# Reshaping a helical minibinder on a metal-associated domain

The target is a heavy metal-associated domain-containing protein from *Microbacterium*; domains of this family typically bind metal ions through a pair of cysteines. The site poses a mixed chemical problem. Small, flat residues lie beside arginines that repel positive charge, while a nearby acidic patch attracts it, and a tyrosine-bearing loop borders both. A binder has to match each zone with a different kind of side chain.

Structures and outcomes alike are computed, not measured.

Target sequence: MTALRTQRRPNEAMKVEAMKGEAMNEQSYAVEGMTCAHCAGAVDREVRRIEGVADVRVDVAAGIVTVSSASAIADADVVAAVDDAGYTVVSGR

Starting design, a 64-residue minibinder: PSPDEEFYRLYLEYLRRYRRAFLRGMSAEEVERRIREEIPDEELRQHVLEAFRRFVERLRRRAQ

In silico complex, binder last:
Amino acid sequence: MTALRTQRRPNEAMKVEAMKGEAMNEQSYAVEGMTCAHCAGAVDREVRRIEGVADVRVDVAAGIVTVSSASAIADADVVAAVDDAGYTVVSGR
Amino acid sequence: PSPDEEFYRLYLEYLRRYRRAFLRGMSAEEVERRIREEIPDEELRQHVLEAFRRFVERLRRRAQ
């Protein structure tokens, strides 16, 4: 396990270095009702409160919320957080 | 804090308040009336109202 230097985030060529602290899950959800930047901020704030979430990205134009975490986040937790922000997950179920 | 952050902070605060009132027994119609009376900013009011309506609709589907 090499965690030393080459932390330059090479695409995938330097995978050995990234294995130690990097294997992040990304989960994406289609969310209805996000029509402006204000809406995205509410979703971002609520989803970041879920235990285990490392980062959140909200693409308002696409209506997609992407959640990054070290371990898989239960879909139900994301659905609840989006609902708490006043919106609705609609994808894949 | 940016104007966008202030907007959604108030939005979430209002939304939580009105959802709580509904869950404690206030009718949806009464809550909506209070949203219209208590939120002066039209854009904020519309966002809170729409979010509340989605919440109520979601709960009604679960009760079925």
């Amino acid at each position: 396990m090499t965690a030393l230097r080459t932390q330059r985030r090479p695409n995938e060529a330097m995978k050995v270095e990234a294995m130690k602290g990097e294997a992040m899950n990304e989960q994406s959800y289609a969310v209805e009702g996000m029509t402006c930047a204000h809406c995205a901020g509410a979703v971002d704030r609520e989803v970041r409160r879920i235990e285990g979430v490392a980062d959140v990205r909200v693409d308002v134009a696409a209506g997609i919320v992407t959640v990054s975490s070290a371990s898989a986040i239960a879909d139900a937790d994301v659905v609840a957080a989006v609902d708490d922000a006043g919106y609705t997950v609609v994808s894949g179920r | 804090p940016s104007p966008d952050e202030e907007f959604y902070r108030l939005y979430l605060e209002y939304l939580r308040r009105y959802r709580r009132a509904f869950l404690r027994g206030m009718s949806a119609e009464e809550v909506e009336r209070r949203i219209r009376e208590e939120i002066p900013d039209e854009e904020l009011r519309q966002h809170v109202l729409e979010a509340f309506r989605r919440f109520v609709e979601r709960l009604r589907r679960r009760a079925q």

On the target, H38, G41, A42, R45, E46 and R49 lie on helices, as do D83, D84 and A85. G86 and Y87 follow in a loop, and T88 begins a strand. The binder meets this surface with helices 1 and 3. On helix 1, Y8 covers G41, A42 and R45, Y11 and L12 reach A85, and R19 pairs with D83. On helix 3, H47 packs against C36, R54 hydrogen-bonds to the G86 backbone, and R58 pairs with D83. This design is the first reference.

## L12Q

The single mutation L12Q is predicted to weaken binding. In the reference, L12 on helix 1 rests against the target's A85. With Q12 the model no longer places the complex confidently, so no new contacts can be read. A likely reason is that a polar amide is a poorer partner than leucine for the alanine's methyl group. The reference stays.

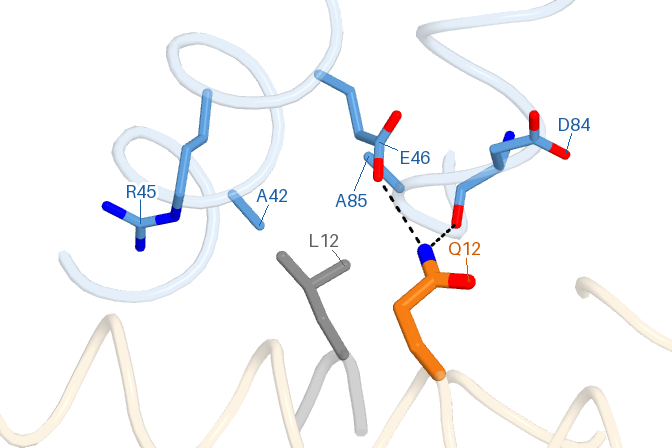
Close-up of L12Q, with the old side chain gray, the new one orange and the target's A42, R45, E46, D84 and A85 blue. In every panel, a dashed line is a polar contact in that particular model; the text goes by what most predictions agree on, which may be fewer bonds.

## E5N, Y11K and L15F

Together, E5N, Y11K and L15F are predicted to weaken binding. Y11 is the main contact among the three: it packs against A42, A85 and Y87 and hydrogen-bonds to the A85 backbone. E5 and L15 touch the target only lightly. The variant's placement is uncertain, so its contacts are unknown. Exchanging an aromatic ring for a charged chain may cost packing at Y11, but the trial cannot separate the three mutations. The reference is unchanged.

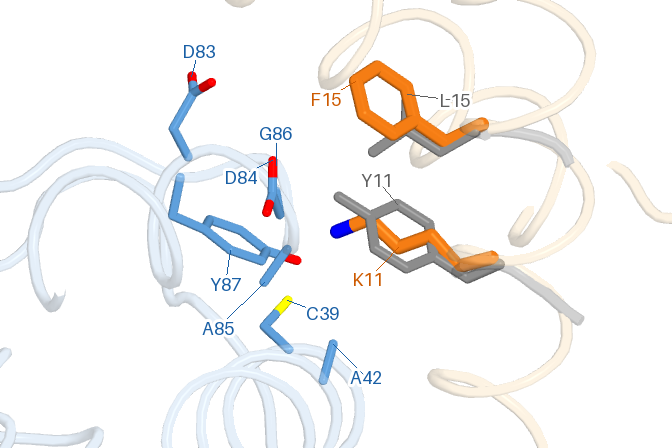
Close-up of Y11K and L15F, laid onto the earlier design's pose, near the target's C39, A42, D83, D84, A85, G86 and Y87.

## Y8D and R19K

The pair Y8D and R19K is predicted to strengthen binding by a large margin. Y8 spreads over G41, A42 and R45 and hydrogen-bonds to R45; D8 keeps only the contact with G41. K19 retains both the salt bridge to D83 and the hydrogen bond to its backbone. Elsewhere, H47 shifts from C36 to H38, and R58 gains packing on T88. The compact D8 may let the helices settle better, although the pair is not separated. This design becomes the reference.

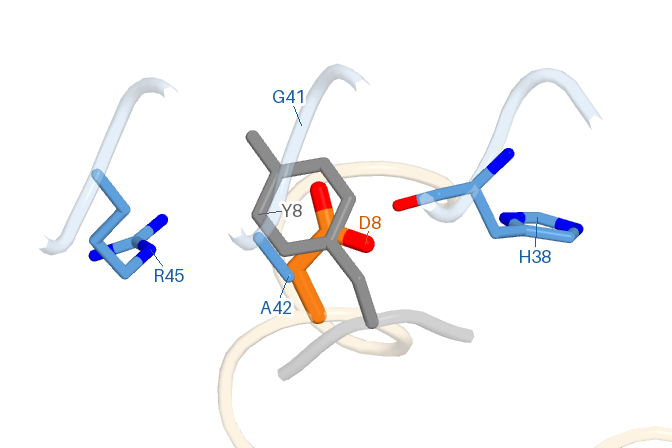
Close-up of Y8D beside the target's H38, G41, A42 and R45.

## R9I

Predicted affinity increases greatly with R9I alone. In the reference, R9 on helix 1 sits close to the target's R45, positive charge facing positive charge. I9 instead packs against R45. The gain plausibly comes from removing that repulsion while adding a hydrophobic contact with the arginine's aliphatic portion. The mutation is carried forward.

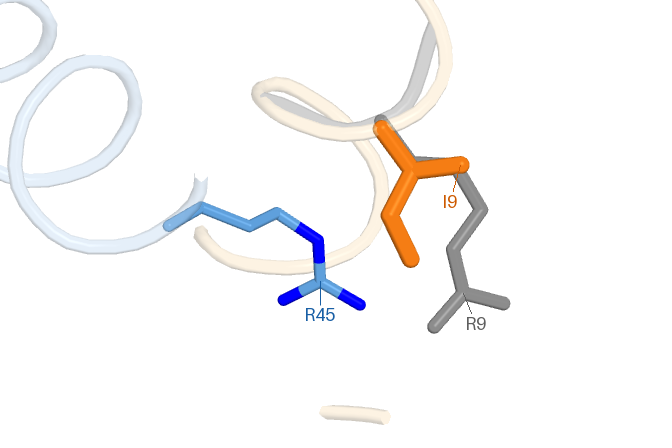
Close-up of R9I beside the target's R45.

## K19R, I35M and E42P

The combination of K19R, I35M and E42P is predicted to leave binding about the same. K19 hydrogen-bonds to the D83 backbone; R19 does so too and also forms a salt bridge with the D83 side chain. Positions 35 and 42 have no steady contact with the target before or after. Both basic residues suit the acidic D83, which may be why little changes. The reference is kept.

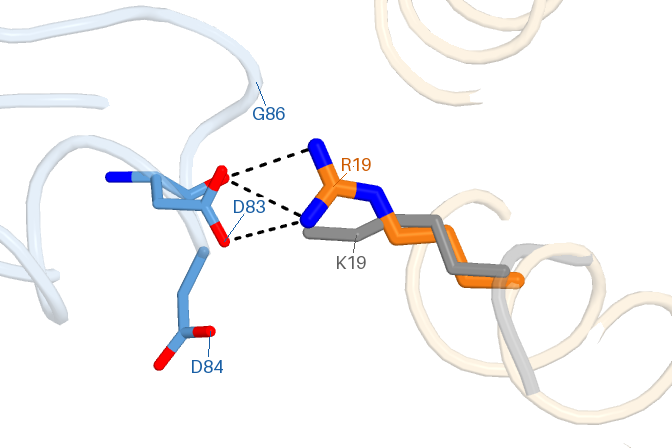
Close-up of K19R near the target's D83, D84 and G86.

## F7L, R16D and H47I

With F7L, R16D and H47I together, predicted affinity decreases sharply. Before the change, F7 packs on H38, R16 forms a salt bridge with E46, and H47 both packs on H38 and hydrogen-bonds to Y87. No reliable placement emerges for the variant. D16 would put a negative charge where R16 faces the acidic E46, a plausible source of repulsion, but the share of each mutation is unknown. The reference stands.

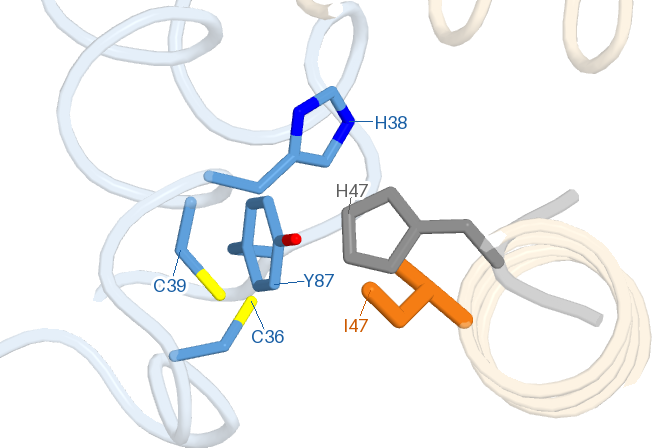
Close-up of H47I near the target's C36, H38, C39 and Y87.

## F7L, D8P and R54K

The set F7L, D8P and R54K is predicted to weaken binding severely. It alters the F7 contact with H38, the D8 contact with G41, and R54, which hydrogen-bonds to the G86 backbone and packs on Y87. The model cannot settle on a position for the variant. Proline is generally unfavorable inside a helix, so D8P may disturb helix 1, though the other two mutations could contribute. The reference does not change.

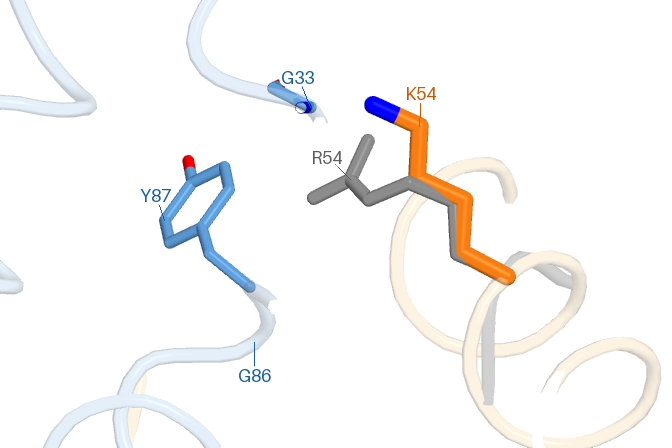
Close-up of R54K, laid onto the earlier design's pose, near the target's G33, G86 and Y87.

## Y11F and L12M

Y11F and L12M, made together, are predicted to weaken binding by a large margin. In the reference, Y11 packs on A42 and A85 and hydrogen-bonds to the A85 backbone, while L12 now covers A42, R45, E46 and A85. The new complex is not confidently modelled. Phenylalanine lacks the hydroxyl needed for the Y11 hydrogen bond, which may contribute, but L12M cannot be excluded. The earlier design remains the reference.

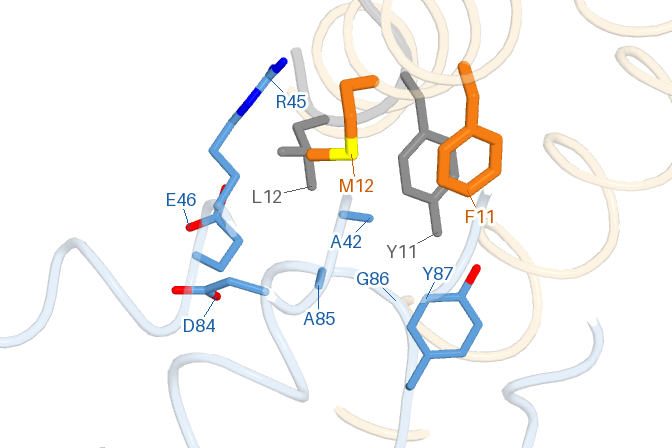
Close-up of Y11F and L12M near the target's A42, R45, E46, D84, A85, G86 and Y87.

## L12Y, E43Q and R58Q

For L12Y, E43Q and R58Q in combination, a large drop in affinity is predicted. The mutations affect the L12 packing surface, the E43 hydrogen bond to H38, and R58, which forms a salt bridge with D83 and also hydrogen-bonds to and packs on T88. The variant's contacts cannot be read with confidence. Glutamine has no charge to pair with D83, a probable cost at position 58, yet the three effects remain entangled. The reference holds.

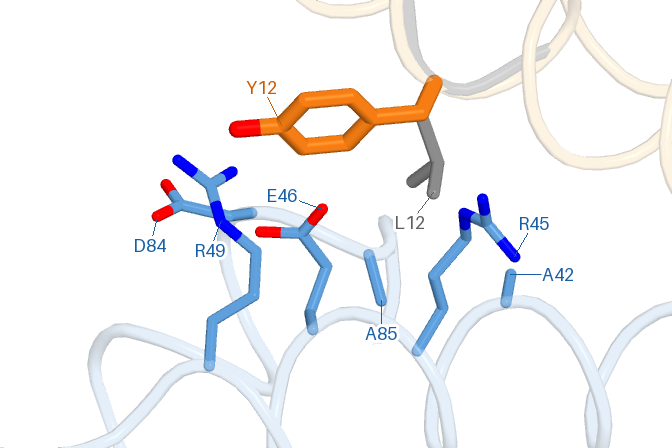
Close-up of L12Y, laid onto the earlier design's pose, near the target's A42, R45, E46, R49, D84 and A85.

## D8E and K19R

The double mutation D8E and K19R is predicted to weaken binding. Locally, the contacts look richer: E8 keeps G41 and adds a salt bridge with R45, and R19 adds a salt bridge and packing at D83. D4 also gains packing on H38. However, H47 loses its contacts with H38 and Y87, and R58 loses its packing on T88. The longer E8 may shift the binder enough to cost these helix 3 contacts. The reference is retained.

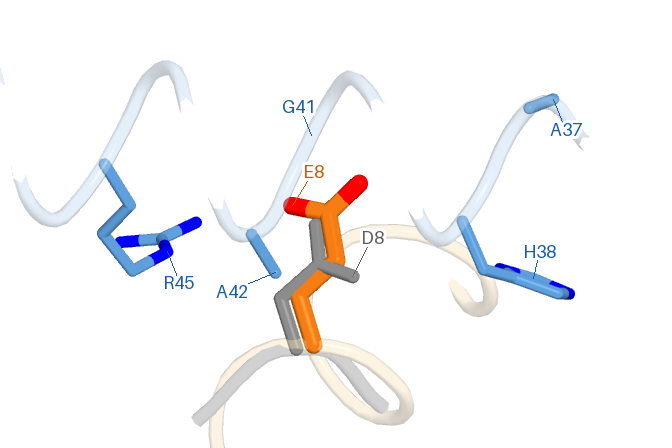
Close-up of D8E near the target's A37, H38, G41, A42 and R45.

## D4E, F55H and R58K

The trio D4E, F55H and R58K is predicted to strengthen binding plainly. D4 touches H38 only lightly, and E4 makes no steady contact; position 55 has none in either design. K58 preserves every contact of R58: the salt bridge with D83 and both the hydrogen bond and packing at T88. The contacts therefore do not explain the gain, nor show which mutation provides it. All three enter the new reference.

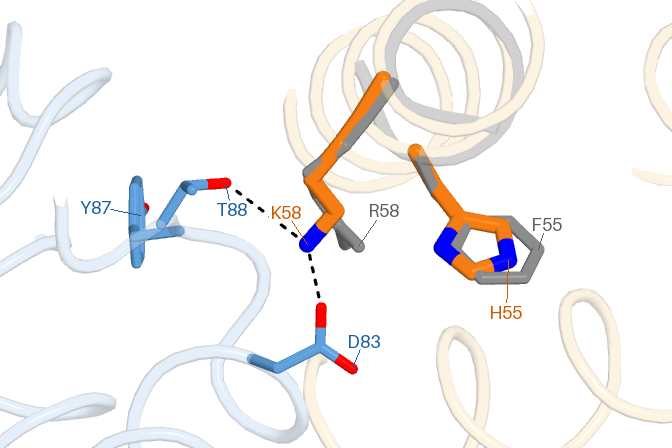
Close-up of F55H and R58K near the target's D83, Y87 and T88.

## F7W and H47R

F7W with H47R is predicted to weaken binding greatly. W7 and R47 both still pack on H38, as F7 and H47 do, and R16 even gains a salt bridge with E46. The listed contacts do not account for the loss. Both new side chains are larger, so crowding around H38 is possible, but neither mutation is tested alone. The reference stays in place.

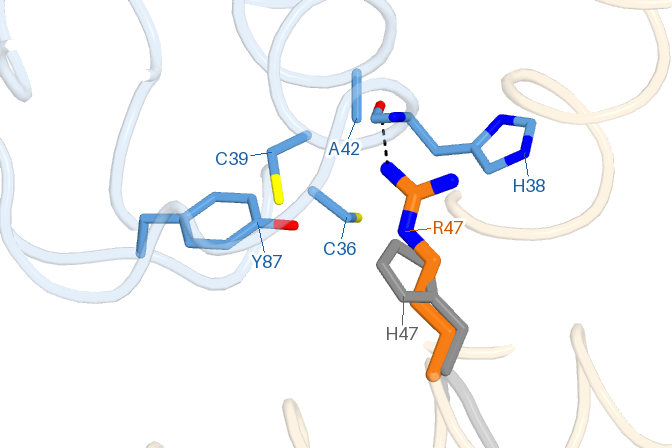
Close-up of H47R near the target's C36, H38, C39, A42 and Y87.

## A51M

A51M alone is predicted to make almost no difference to binding. A51 on helix 3 only grazes G86, whereas M51 packs on G86 and Y87. At the same time, R54 gives up its hydrogen bond to the G86 backbone and its packing on Y87, bonding to the G33 backbone instead. The added hydrophobic contact and the displaced arginine may roughly cancel. The reference is not replaced.

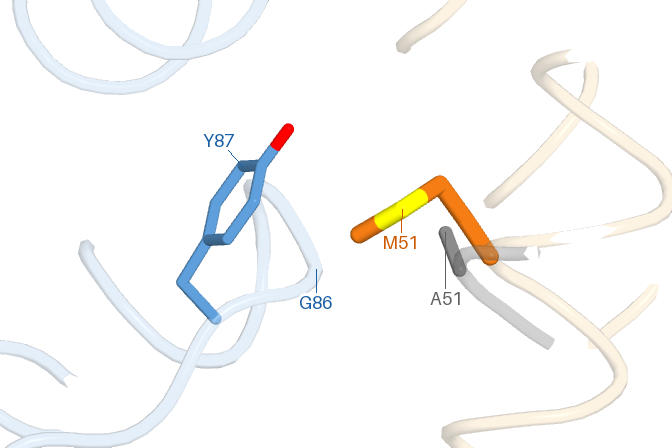
Close-up of A51M beside the target's G86 and Y87.

## D8E, Y11F and R53K

Predicted affinity falls steeply when D8E, Y11F and R53K are combined. E8 keeps G41 and gains a salt bridge with R45. F11 still packs on A42 but loses both the packing on A85 and the hydrogen bond to its backbone. Position 53 has no steady contact. The missing hydroxyl at position 11 offers a partial explanation, with D8E a possible contributor. The reference persists.

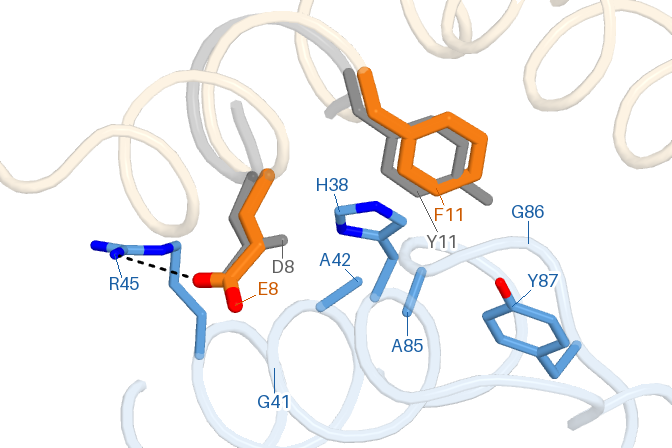
Close-up of D8E and Y11F near the target's H38, G41, A42, R45, A85, G86 and Y87.

## Y11M and H47M

Y11M and H47M together are predicted to weaken binding strongly. M11 only skims A42 and A85 and lacks the hydrogen bond to the A85 backbone. M47 keeps H38 and adds C36, while D8 gains a hydrogen bond to H38 and R16 a salt bridge with E46. These gains do not offset the loss; methionine's lack of a hydroxyl at position 11 may matter, but H47M is not isolated. The reference carries on.

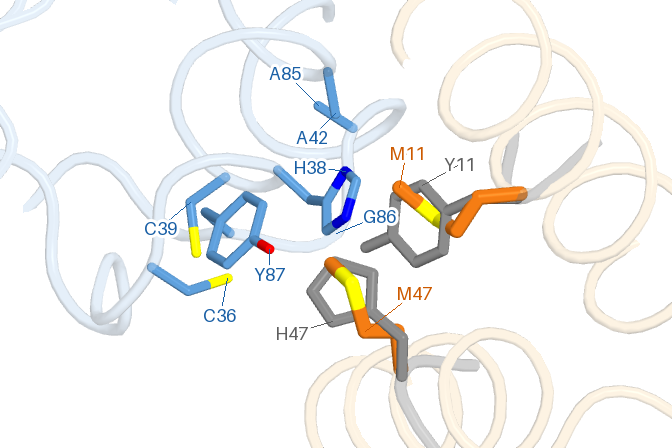
Close-up of Y11M and H47M near the target's C36, H38, C39, A42, A85, G86 and Y87.

## R54F

The single mutation R54F is predicted to weaken binding. R54 hydrogen-bonds to the G86 backbone and packs on Y87. F54 packs more widely, on E32, G33, Y87 and T88, but cannot make the side-chain hydrogen bond. Losing that polar contact probably outweighs the additional packing. The reference is unaffected.

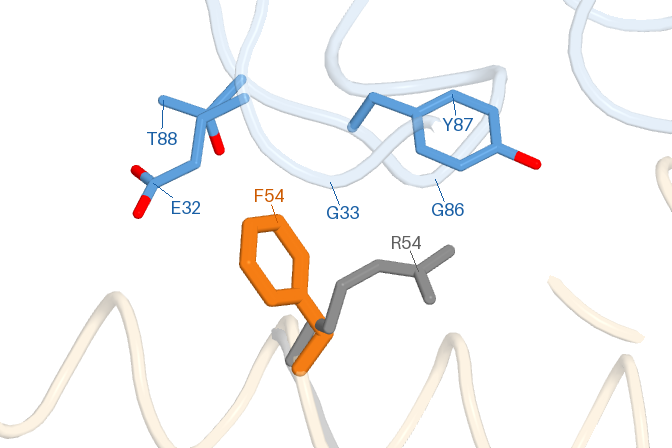
Close-up of R54F near the target's E32, G33, G86, Y87 and T88.

## D8Y, E42P and K58R

The set D8Y, E42P and K58R is predicted to weaken binding by a wide margin. Y8 touches more of the target than D8, reaching H38, A42 and R45 as well as G41. R58 keeps the salt bridge with D83 but loses the hydrogen bond and packing at T88. Position 42 makes no steady contact. The bulk of Y8 may be unfavorable despite its broader contact, although the mutations are not separated. The reference remains the design carrying D4E, F55H and R58K.

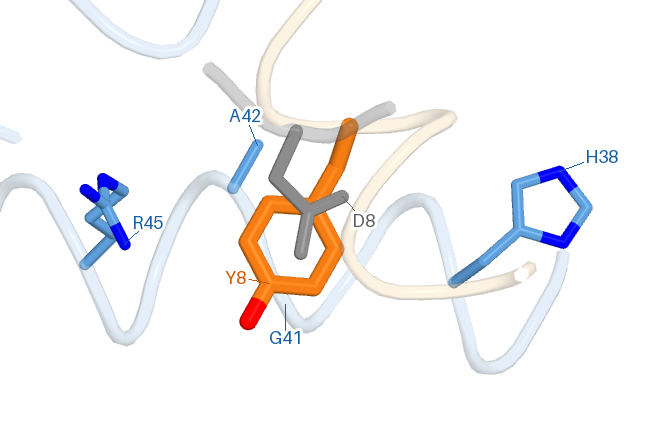
Close-up of D8Y near the target's H38, G41, A42 and R45.

## The final design

The best design combines Y8D, R19K, R9I, D4E, F55H and R58K, and is predicted to bind far more strongly than the start.

Final sequence: PSPEEEFDILYLEYLRRYKRAFLRGMSAEEVERRIREEIPDEELRQHVLEAFRRHVEKLRRRAQ

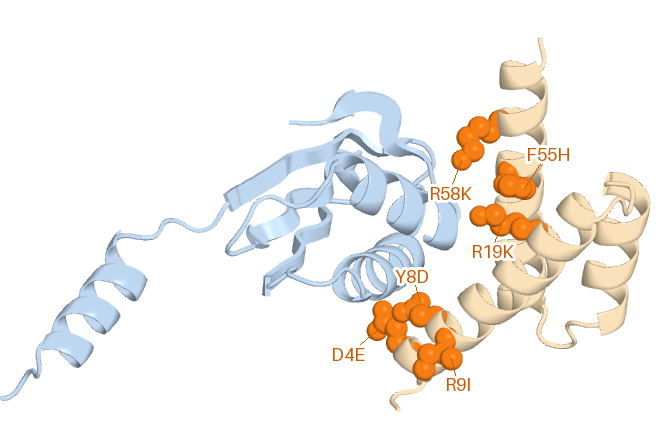
The whole final complex, with the target pale blue, the binder pale orange and the side chains that differ from the start shown as orange spheres.

## What this target wants from a binder

The predictions favor a helix 1 that changes character along its length. Near R45, position 9 should be hydrophobic rather than positive, the clearest lesson because R9I is tested alone. Position 8 appears to want a compact aspartate against G41; tyrosine and glutamate make more contacts but appear only in weaker combinations. At position 12, leucine suits the surface around A42 and A85, and polar glutamine is worse on its own. Tyrosine is favored at position 11, where every replacement tried accompanies a loss, though always alongside other mutations.

The acidic D83 calls for positive charge at positions 19 and 58. Lysine or arginine seems acceptable at 19; lysine is present at 58 in the best design, but its separate benefit is unproven. On helix 3, R54 should keep its polar link to G86, since broader aromatic packing does not compensate. F7 and H47 are best left against H38, with the caution that their replacements are never tested alone. Above all, the predictions advise against positive charge beside R45 and against judging a mutation by its number of contacts.